# Mutating an antibody Fv against Protein S100-G

The target was mammalian Protein S100-G: MSAKKSPEEMKSIFQKYAAKEGDPNQLSKEELKLLIQSEFPSLLKASSTLDNLFKELDKNGDGEVSYEEFEVFFKKLSQ

The starting Fv, with VH and VL each numbered sequentially: VH: QVQLQQPGAELVKPGASVKLSCKASGYTSTDDIVHWVKQRPGHGLEWIGEILLEDGETNYNEKIQKKATLTADKSSSTAFMQLSSLTSEDSAVYYCARDNYGAHQEVWGAGTTVTVSS VL: DILLTQSPAILSVSPGERVSFSCRASQSVNMFLHWYQQRTNGSPRLLIKYADWLESGIPSRFSGSGSGTDFTLSINSVESEDIANYYCQQVLSPPYTFGSGTKLEIK

In silico complex, binder last:
Amino acid sequence: MSAKKSPEEMKSIFQKYAAKEGDPNQLSKEELKLLIQSEFPSLLKASSTLDNLFKELDKNGDGEVSYEEFEVFFKKLSQ
Amino acid sequence: QVQLQQPGAELVKPGASVKLSCKASGYTSTDDIVHWVKQRPGHGLEWIGEILLEDGETNYNEKIQKKATLTADKSSSTAFMQLSSLTSEDSAVYYCARDNYGAHQEVWGAGTTVTVSS
Amino acid sequence: DILLTQSPAILSVSPGERVSFSCRASQSVNMFLHWYQQRTNGSPRLLIKYADWLESGIPSRFSGSGSGTDFTLSINSVESEDIANYYCQQVLSPPYTFGSGTKLEIK
């Protein structure tokens, strides 16, 4: 039985990957890629799909993804 | 606003090659990805492949006989698809579509109708 | 290959009615499904991305739902300019296959 992730668990996962470098409240493209590969290992195999997803999440175009942007996406992936 | 220009029509003989262009105008980004799609009457839409403009990296539909070679010129914001060894089965409309990062939208060209006839 | 099955091939509705288009994937594509509109002699136009995200500039009468293998595109009040073919596309893994399409007719 798979458990849905709480807001606290989602924040913890975000912070685990965002804290590797730079602002701990932002994910770079490389950090998001690592997060998805580690947390959803069989889901995204195509580089272009991940590139497009990052661009969609990066609404202000600054090259980083905030927790707010990430949360909406993560909920969709986790169902 | 971004627009994609494609030639309207190409008439070619069997066995020949053709190089189709897809030129963007308006705001663009080298991070854009260009997709190519084939549409034959009665056969629906078929994804051919994609090219990343920044570095020219390509992915092709491996289920299709190698007919297409994708290239790009990022300085002119133009993507190209060369189709080789043409047969009547290659007669179709060929669309390009561009994921425009700066505008956060996907844009399609009007398509090039390729007719292969002897 | 991930096969996308759209049925029925033709939907015929009156103006102002709600219509729903069905797309079924042969295996899970999670949220990675797009919907397109193609009018006669026109290019495909992206309507919905990632199952339920409305593309910029698309009227709010269009919506998407579903996840995994079963997906729905809906128009809550059909207008005459909605006469077109509608296609789903999976964007999870290459080749990024399209469904066979559903034609919308207004009676």

Every structure and binding outcome here came from computation, and none was measured.

## Mutant 1

Let's begin in CDR-L1, with VL p.Phe32Ile. The phenylalanine lay against a largely hydrophobic patch of the target: Leu43, Leu44, Thr49, Leu53 and Leu77.

The mutation was computed to be strongly unfavorable, and the starting design remained the baseline. The mutant could not be placed reliably on the target. A smaller, branched side chain probably could not cover the surface that the ring had spanned.

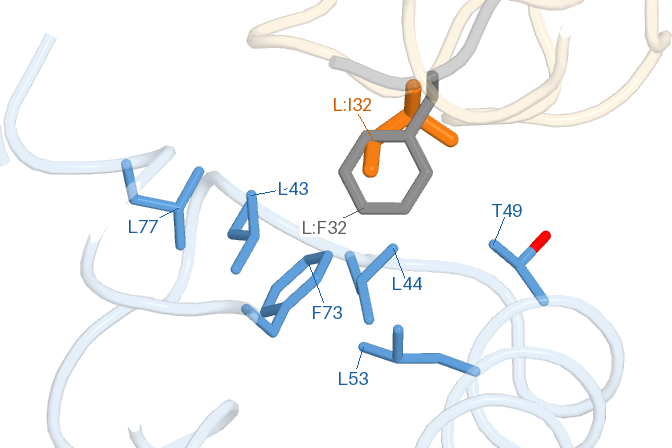
VL p.Phe32Ile (old side chain gray, new one orange) is shown with target residues in blue, including Leu43, Leu44, Leu53 and Phe73. Only one of the repeated predictions is pictured each time, with dashes for its possible hydrogen bonds; the description keeps to bonds found in a majority of the models.

## Mutant 2

Next came VL p.Pro94Tyr, in CDR-L3, where the proline rested against target Ala46.

This was expected to enhance affinity, and it became the baseline. Tyrosine kept that contact and added hydrogen bonds to target Ser47 and Ser48, including their backbone. Nearby, VL Leu92 gained a backbone hydrogen bond with target Lys45. The likely advantage was a hydroxyl that could reach polar partners unavailable to proline.

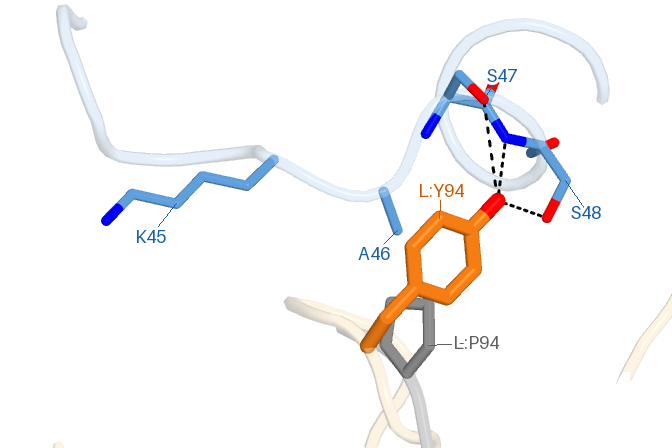
VL p.Pro94Tyr is shown with target Lys45, Ala46, Ser47 and Ser48.

## Mutant 3

VH p.Asp99Asn + VL p.Ser93Asp changed both CDR3 loops. VH Asp99 had hydrogen-bonded to target Asn52, while VL Ser93 touched target Lys45.

The pair was computed to be favorable and was carried forward. Both new residues kept their predecessors' contacts, so these did not explain the gain. An aspartate beside a lysine might have helped electrostatically, but no salt bridge appeared.

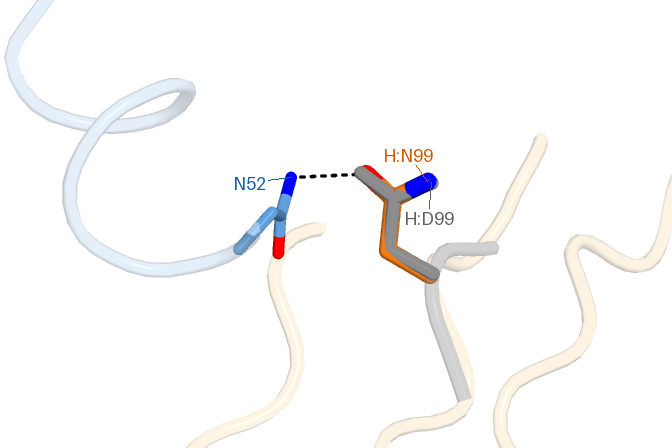
VH p.Asp99Asn is shown with target Asn52.

## Mutant 4

Now consider VH p.His104Lys + VL p.Glu55Asp. The CDR-H3 histidine only grazed target Lys55, Glu56, Asp58 and Lys59, and the CDR-L2 glutamate had no lasting partner.

Predicted affinity was essentially unchanged, so the baseline stayed. Neither replacement held a steady contact, suggesting that these side chains contributed little.

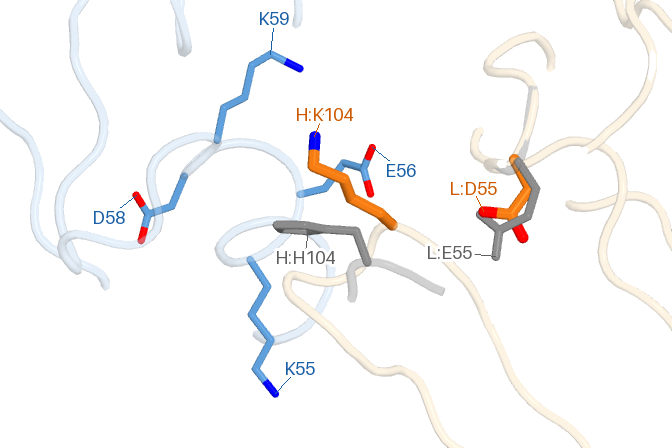
VH p.His104Lys + VL p.Glu55Asp is shown with target Lys55, Glu56, Asp58 and Lys59.

## Mutant 5

Three loops changed in VH p.Tyr101Arg + VL p.Asn30Gln + VL p.Tyr50Trp. VH Tyr101 had leaned on target Lys55 and hydrogen-bonded to Asp58. VL Asn30 touched target Leu43 and Leu77, bonding to the latter's backbone. VL Tyr50 met target Leu53, and its backbone bonded to Lys76.

The combination was expected to reduce affinity sharply and was dropped. The arginine had no stable partner, the glutamine touched only target Met1, and the tryptophan lay across target Thr49, Asn52, Leu53 and Glu56. The lost hydrogen bonds offered a plausible cause, though no single mutation could be blamed.

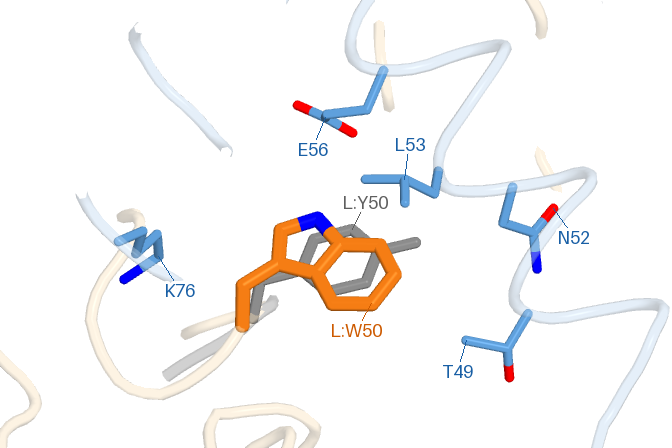
VL p.Tyr50Trp is shown with target Thr49, Asn52, Leu53, Glu56 and Lys76.

## Mutant 6

VL p.Asn30Ser + VL p.Tyr96Leu altered that same asparagine beside target Leu43 and Leu77. It also replaced a CDR-L3 tyrosine that touched target Ala46 and hydrogen-bonded to Ser48 and Thr49.

The computed effect was neutral, and the baseline stood. Yet both replacements merely brushed the target, and their hydrogen bonds were gone. Apparently, a bond in a model need not be an essential one.

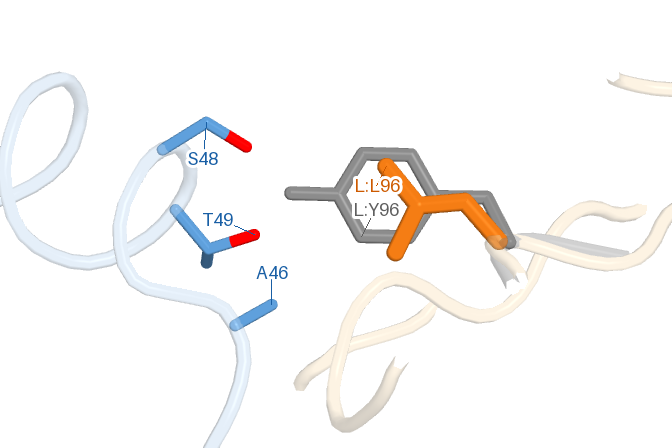
VL p.Tyr96Leu is shown with target Ala46, Ser48 and Thr49.

## Mutant 7

In CDR-H2, VH p.Leu52Asp put a charge in place of a leucine with no steady target contact.

No real change in affinity was expected, and the mutation was not kept. The aspartate also stayed clear of the target, which probably explained the tolerance.

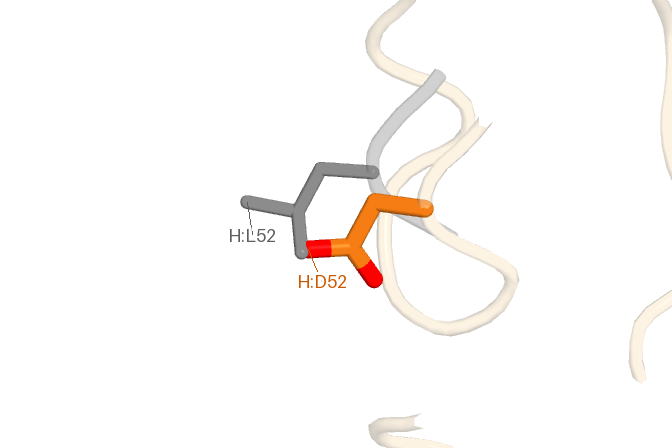
VH p.Leu52Asp is shown, with no target residue near enough to draw.

## Mutant 8

Then came VH p.Asn100Ser + VL p.Leu54Arg + VL p.Leu92Ala. Of the old residues, only VL Leu92 engaged the target. Its side chain met Leu43 and Leu44, and its backbone paired with that of Lys45 and Ala46.

Together, these were computed to be favorable, giving a new baseline. Alanine kept the backbone bonds, while the serine and arginine made no steady contact. VL Phe32 now touched target Leu43 and VL Asn30 bonded to its backbone, though both let go of target Leu77. Trimming the leucine may have let CDR-L1 settle differently, but that mutation was never tested alone.

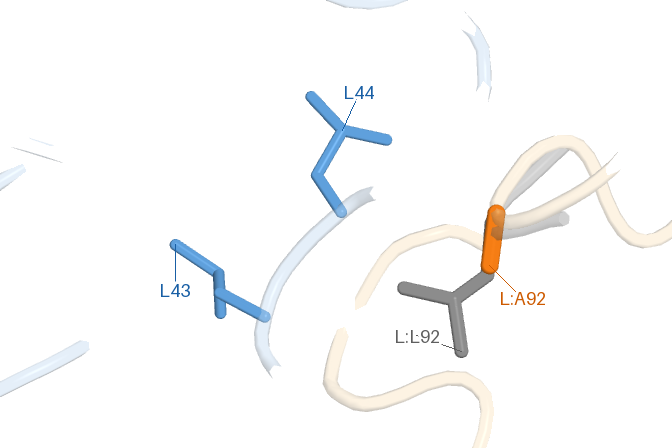
VL p.Leu92Ala is shown with target Leu43 and Leu44.

## Mutant 9

Back in CDR-L1, we come to VL p.Asn30His + VL p.Phe32Trp. The asparagine had bonded to the backbone of target Ser42 and Leu43. The phenylalanine covered target Leu43, Leu44, Thr49, Leu53 and Phe73.

This pair was computed to be neutral and was set aside. Histidine touched Leu43 without those bonds, while tryptophan covered the same patch and bonded to the Leu43 backbone. Taken with the isoleucine result, this suggested that the patch wanted an aromatic ring.

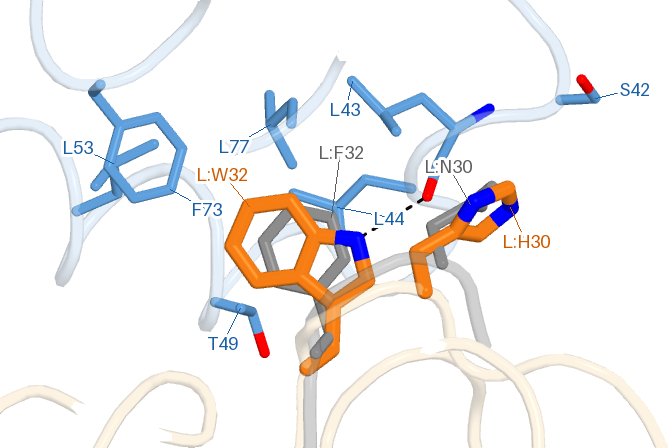
VL p.Asn30His + VL p.Phe32Trp is shown with target residues including Ser42, Leu43, Leu44, Leu53 and Phe73.

## Mutant 10

VH p.Asn99Asp + VL p.Asp93Ser + VL p.Tyr96Leu reversed mutant 3, at the residues facing target Asn52 and Lys45. It also removed the tyrosine bonded to target Ser48 and Thr49.

Expected affinity hardly moved, and neither did the baseline. VH Asp99 kept the bond to Asn52, while the serine and leucine made only glancing contact. The benefit of mutant 3 may therefore have been modest or dependent on its surroundings.

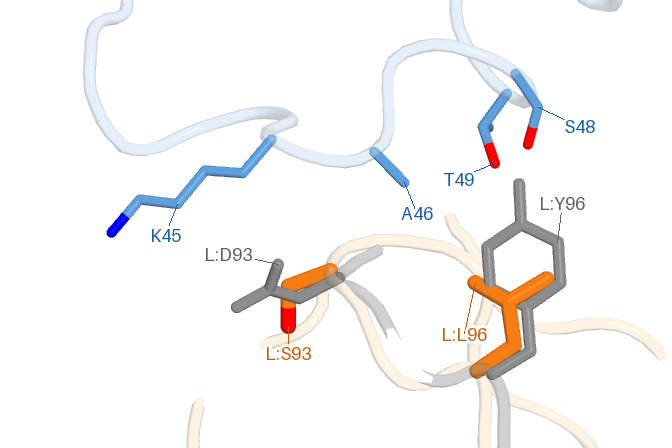
VL p.Asp93Ser + VL p.Tyr96Leu is shown with target Lys45, Ala46, Ser48 and Thr49.

## Mutant 11

Two familiar mutations met in VH p.His104Lys + VL p.Tyr96Leu. By now the histidine touched target Glu56 and bonded to the Lys55 backbone, and the tyrosine still bonded to target Ser48 and Thr49.

The computation showed no appreciable difference, so neither was retained. Lysine lost steady contact, and leucine just skimmed target Ala46. VL Tyr94 gained a bond to the backbone of target Ser47, perhaps compensating in part.

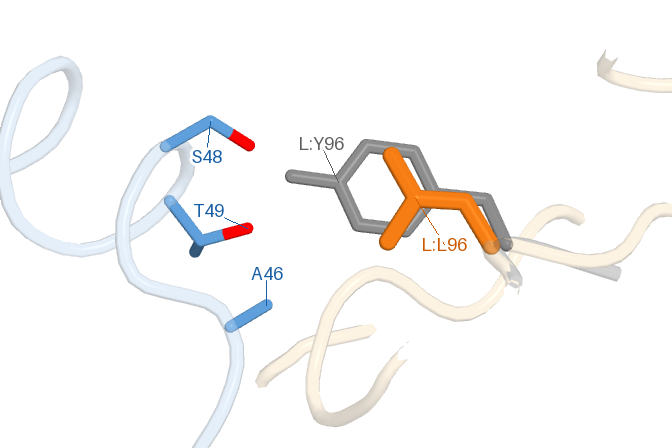
VL p.Tyr96Leu is shown with target Ala46, Ser48 and Thr49.

## Mutant 12

VH p.Glu54Asp shortened an acidic CDR-H2 side chain that had no regular target partner.

It was computed to be neutral, leaving the baseline in place. The aspartate found no partner either, so the interface presumably never felt the change.

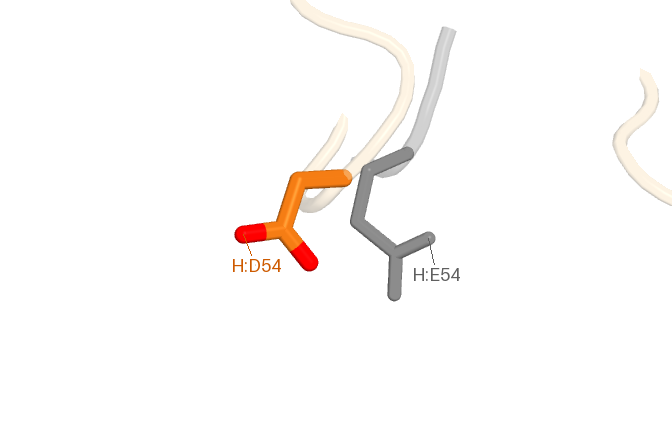
VH p.Glu54Asp is shown, with no target residue close enough to appear.

## Mutant 13

Take VL p.Asp52Glu + VL p.Tyr94Lys. The CDR-L2 aspartate formed a salt bridge with target Lys76, and the tyrosine touched target Ala46 and bonded to Ser47 and Ser48.

This mutant was expected to reduce affinity and was discarded. Glutamate preserved the salt bridge, but lysine kept only the Ala46 contact. VH Asn99 also lost its bond to target Asn52. Removing the tyrosine seemed the likelier cause, although the pair was not separated.

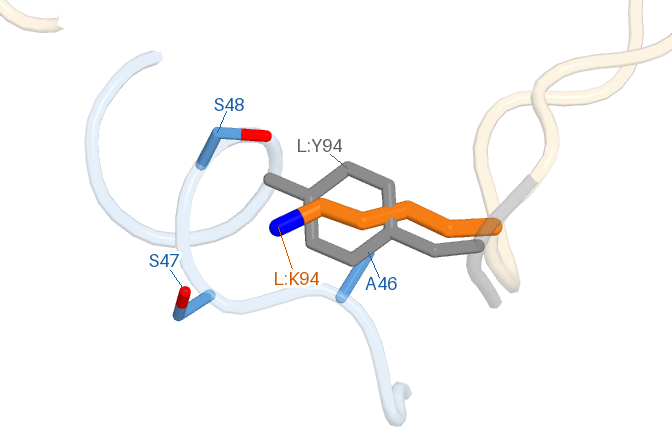
VL p.Tyr94Lys is shown with target Ala46, Ser47 and Ser48.

## Mutant 14

In VH p.Glu50Leu + VL p.Ala92Trp, the CDR-H2 glutamate had hydrogen-bonded to target Ser48, and the alanine had paired its backbone with target Lys45 and Ala46.

The result was computed to be highly unfavorable, and the baseline held. Leucine touched Ser48 but could not bond to it. Tryptophan kept the backbone pairing and reached target Ser42, Leu43 and Leu44, while VL Asn30 lost target Leu43 and VL Phe32 lost target Leu53. Crowding of CDR-L1, the missing bond, or both could have been responsible.

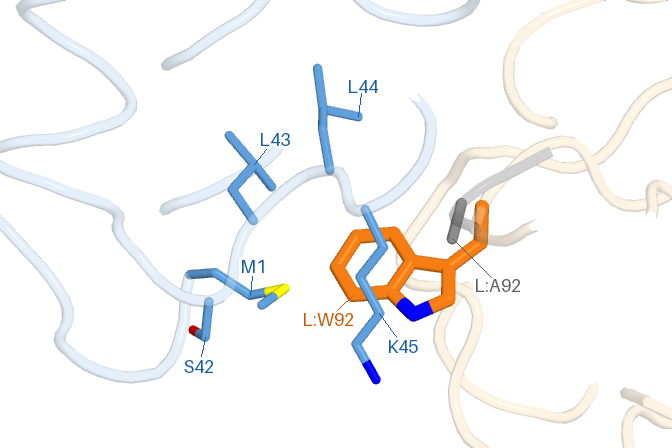
VL p.Ala92Trp is shown with target residues including Ser42, Leu43, Leu44 and Lys45.

## Mutant 15

VH p.His104Lys + VL p.Tyr94Asp replaced the histidine beside target Lys55 and Glu56, along with the tyrosine bonded to target Ser47 and Ser48.

A reduction in affinity was expected, and the pair was left behind. Lysine bonded to the backbone of target Asp58, but aspartate scarcely reached target Ala46, and VL Tyr96 lost its bonds to target Thr49. Since the lysine had appeared in neutral mutants, suspicion again fell on losing VL Tyr94.

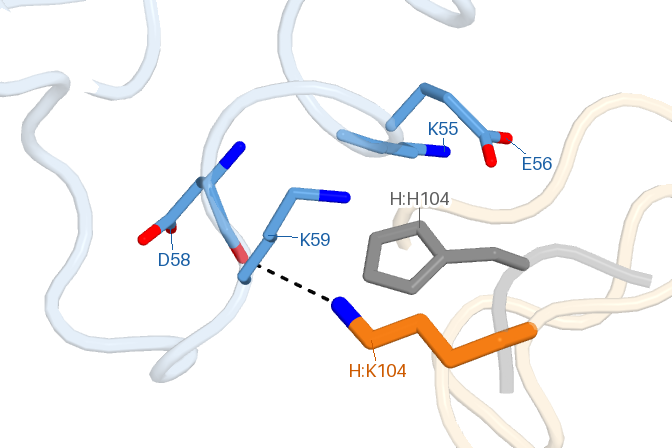
VH p.His104Lys is shown with target Lys55, Glu56, Asp58 and Lys59.

## Mutant 16

VL p.Val29Ala + VL p.Met31Tyr brings us back to CDR-L1. The valine had no steady target contact, whereas the methionine lay against target Leu43, Lys76 and Leu77.

These mutations were expected to enhance affinity, and they entered the baseline. Tyrosine rested on target Phe73, Lys76 and Leu77 and hydrogen-bonded to the Lys76 backbone. A ring with a polar tip plausibly suited this helical surface, though the alanine, which stayed off the target, may have helped indirectly.

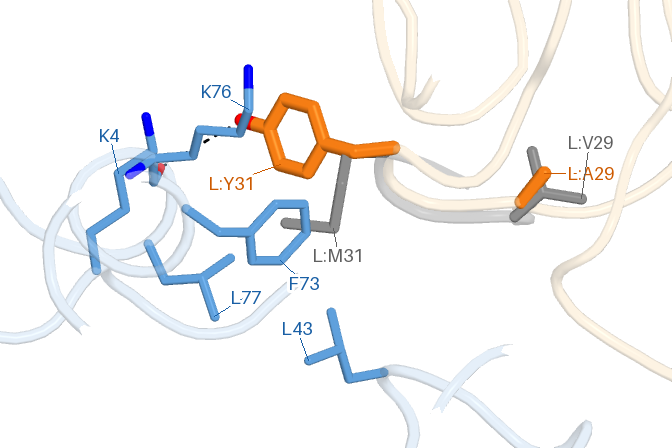
VL p.Val29Ala + VL p.Met31Tyr is shown with target residues including Leu43, Phe73, Lys76 and Leu77.

## Mutant 17

VL p.Asn30Met + VL p.Asp52Val made two polar positions hydrophobic. The asparagine had bonded to the backbone of target Ser42 and Leu43, and the aspartate had formed the salt bridge with target Lys76.

Computed to be markedly unfavorable, the pair was rejected. Methionine still touched Leu43 and valine Lys76, but the polar interactions vanished, and VL Tyr31 lost its hold on target Phe73 and Lys76. Because serine and histidine had been tolerated at VL position 30, the broken salt bridge was the stronger suspect.

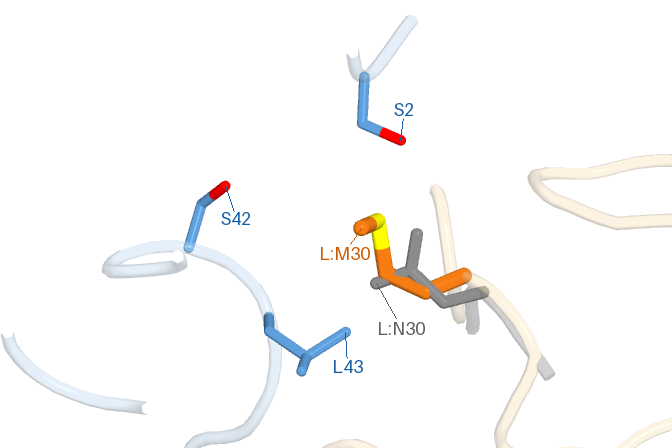
VL p.Asn30Met is shown with target Ser2, Ser42 and Leu43.

## Mutant 18

VH p.Gly102Lys added a long, charged side chain in CDR-H3, where glycine had made no steady target contact.

Affinity was expected to stay about level, and the baseline was kept. The lysine did not engage the target either, and was probably accommodated in solvent.

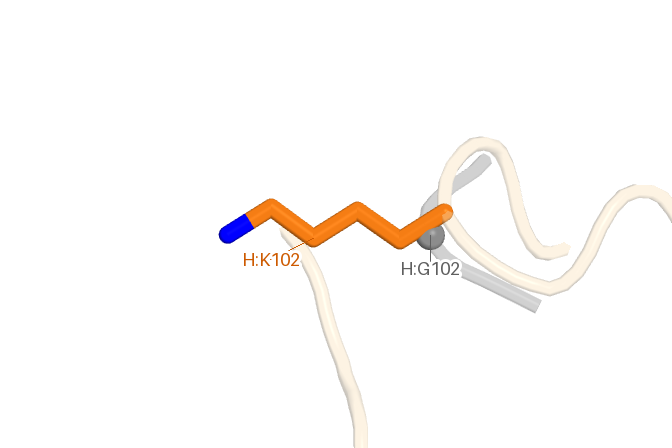
VH p.Gly102Lys is shown, with no target residue within drawing range.

## What the predictions favored

The best design was mutant 16, which accumulated the mutations from mutants 2, 3 and 8. Its interface was predicted with confidence, and it was computed to be far more favorable than the start.

Its sequence was: VH: QVQLQQPGAELVKPGASVKLSCKASGYTSTDDIVHWVKQRPGHGLEWIGEILLEDGETNYNEKIQKKATLTADKSSSTAFMQLSSLTSEDSAVYYCARNSYGAHQEVWGAGTTVTVSS VL: DILLTQSPAILSVSPGERVSFSCRASQSANYFLHWYQQRTNGSPRLLIKYADWRESGIPSRFSGSGSGTDFTLSINSVESEDIANYYCQQVADYPYTFGSGTKLEIK

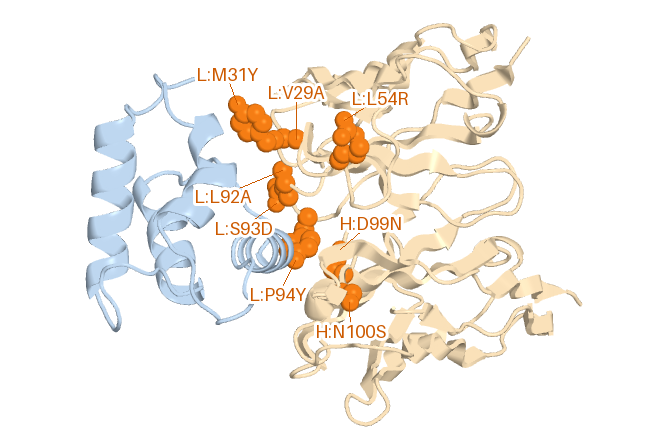
The whole final complex is shown with the target pale blue, the binder pale orange and side chains that differ from the start as orange spheres.

So what did this target want? The predictions favored aromatic side chains in VL: phenylalanine or tryptophan at 32, over target Leu43, Leu44, Leu53 and Phe73; tyrosine at 31, against target Phe73, Lys76 and Leu77; and tyrosine at 94, bonding to target Ser48. They also favored an acid at VL 52 for target Lys76, and a small residue at VL 92, whose backbone paired with target Lys45 and Ala46. Of these, only positions 32 and 94 were mutated alone.

VH Glu50, VH Tyr101 and VL Tyr50 looked worth keeping, though each was replaced only alongside other mutations. VL Tyr96 and VH His104 seemed more forgiving, and mutations at VH 52, 54 and 102, away from the target, made little difference. The predictions argued against isoleucine at VL 32 and, less directly, against a charge at VL 94, great bulk at VL 92, or trading a salt bridge or hydrogen bond at VL 52 or VH 50 for a merely hydrophobic contact.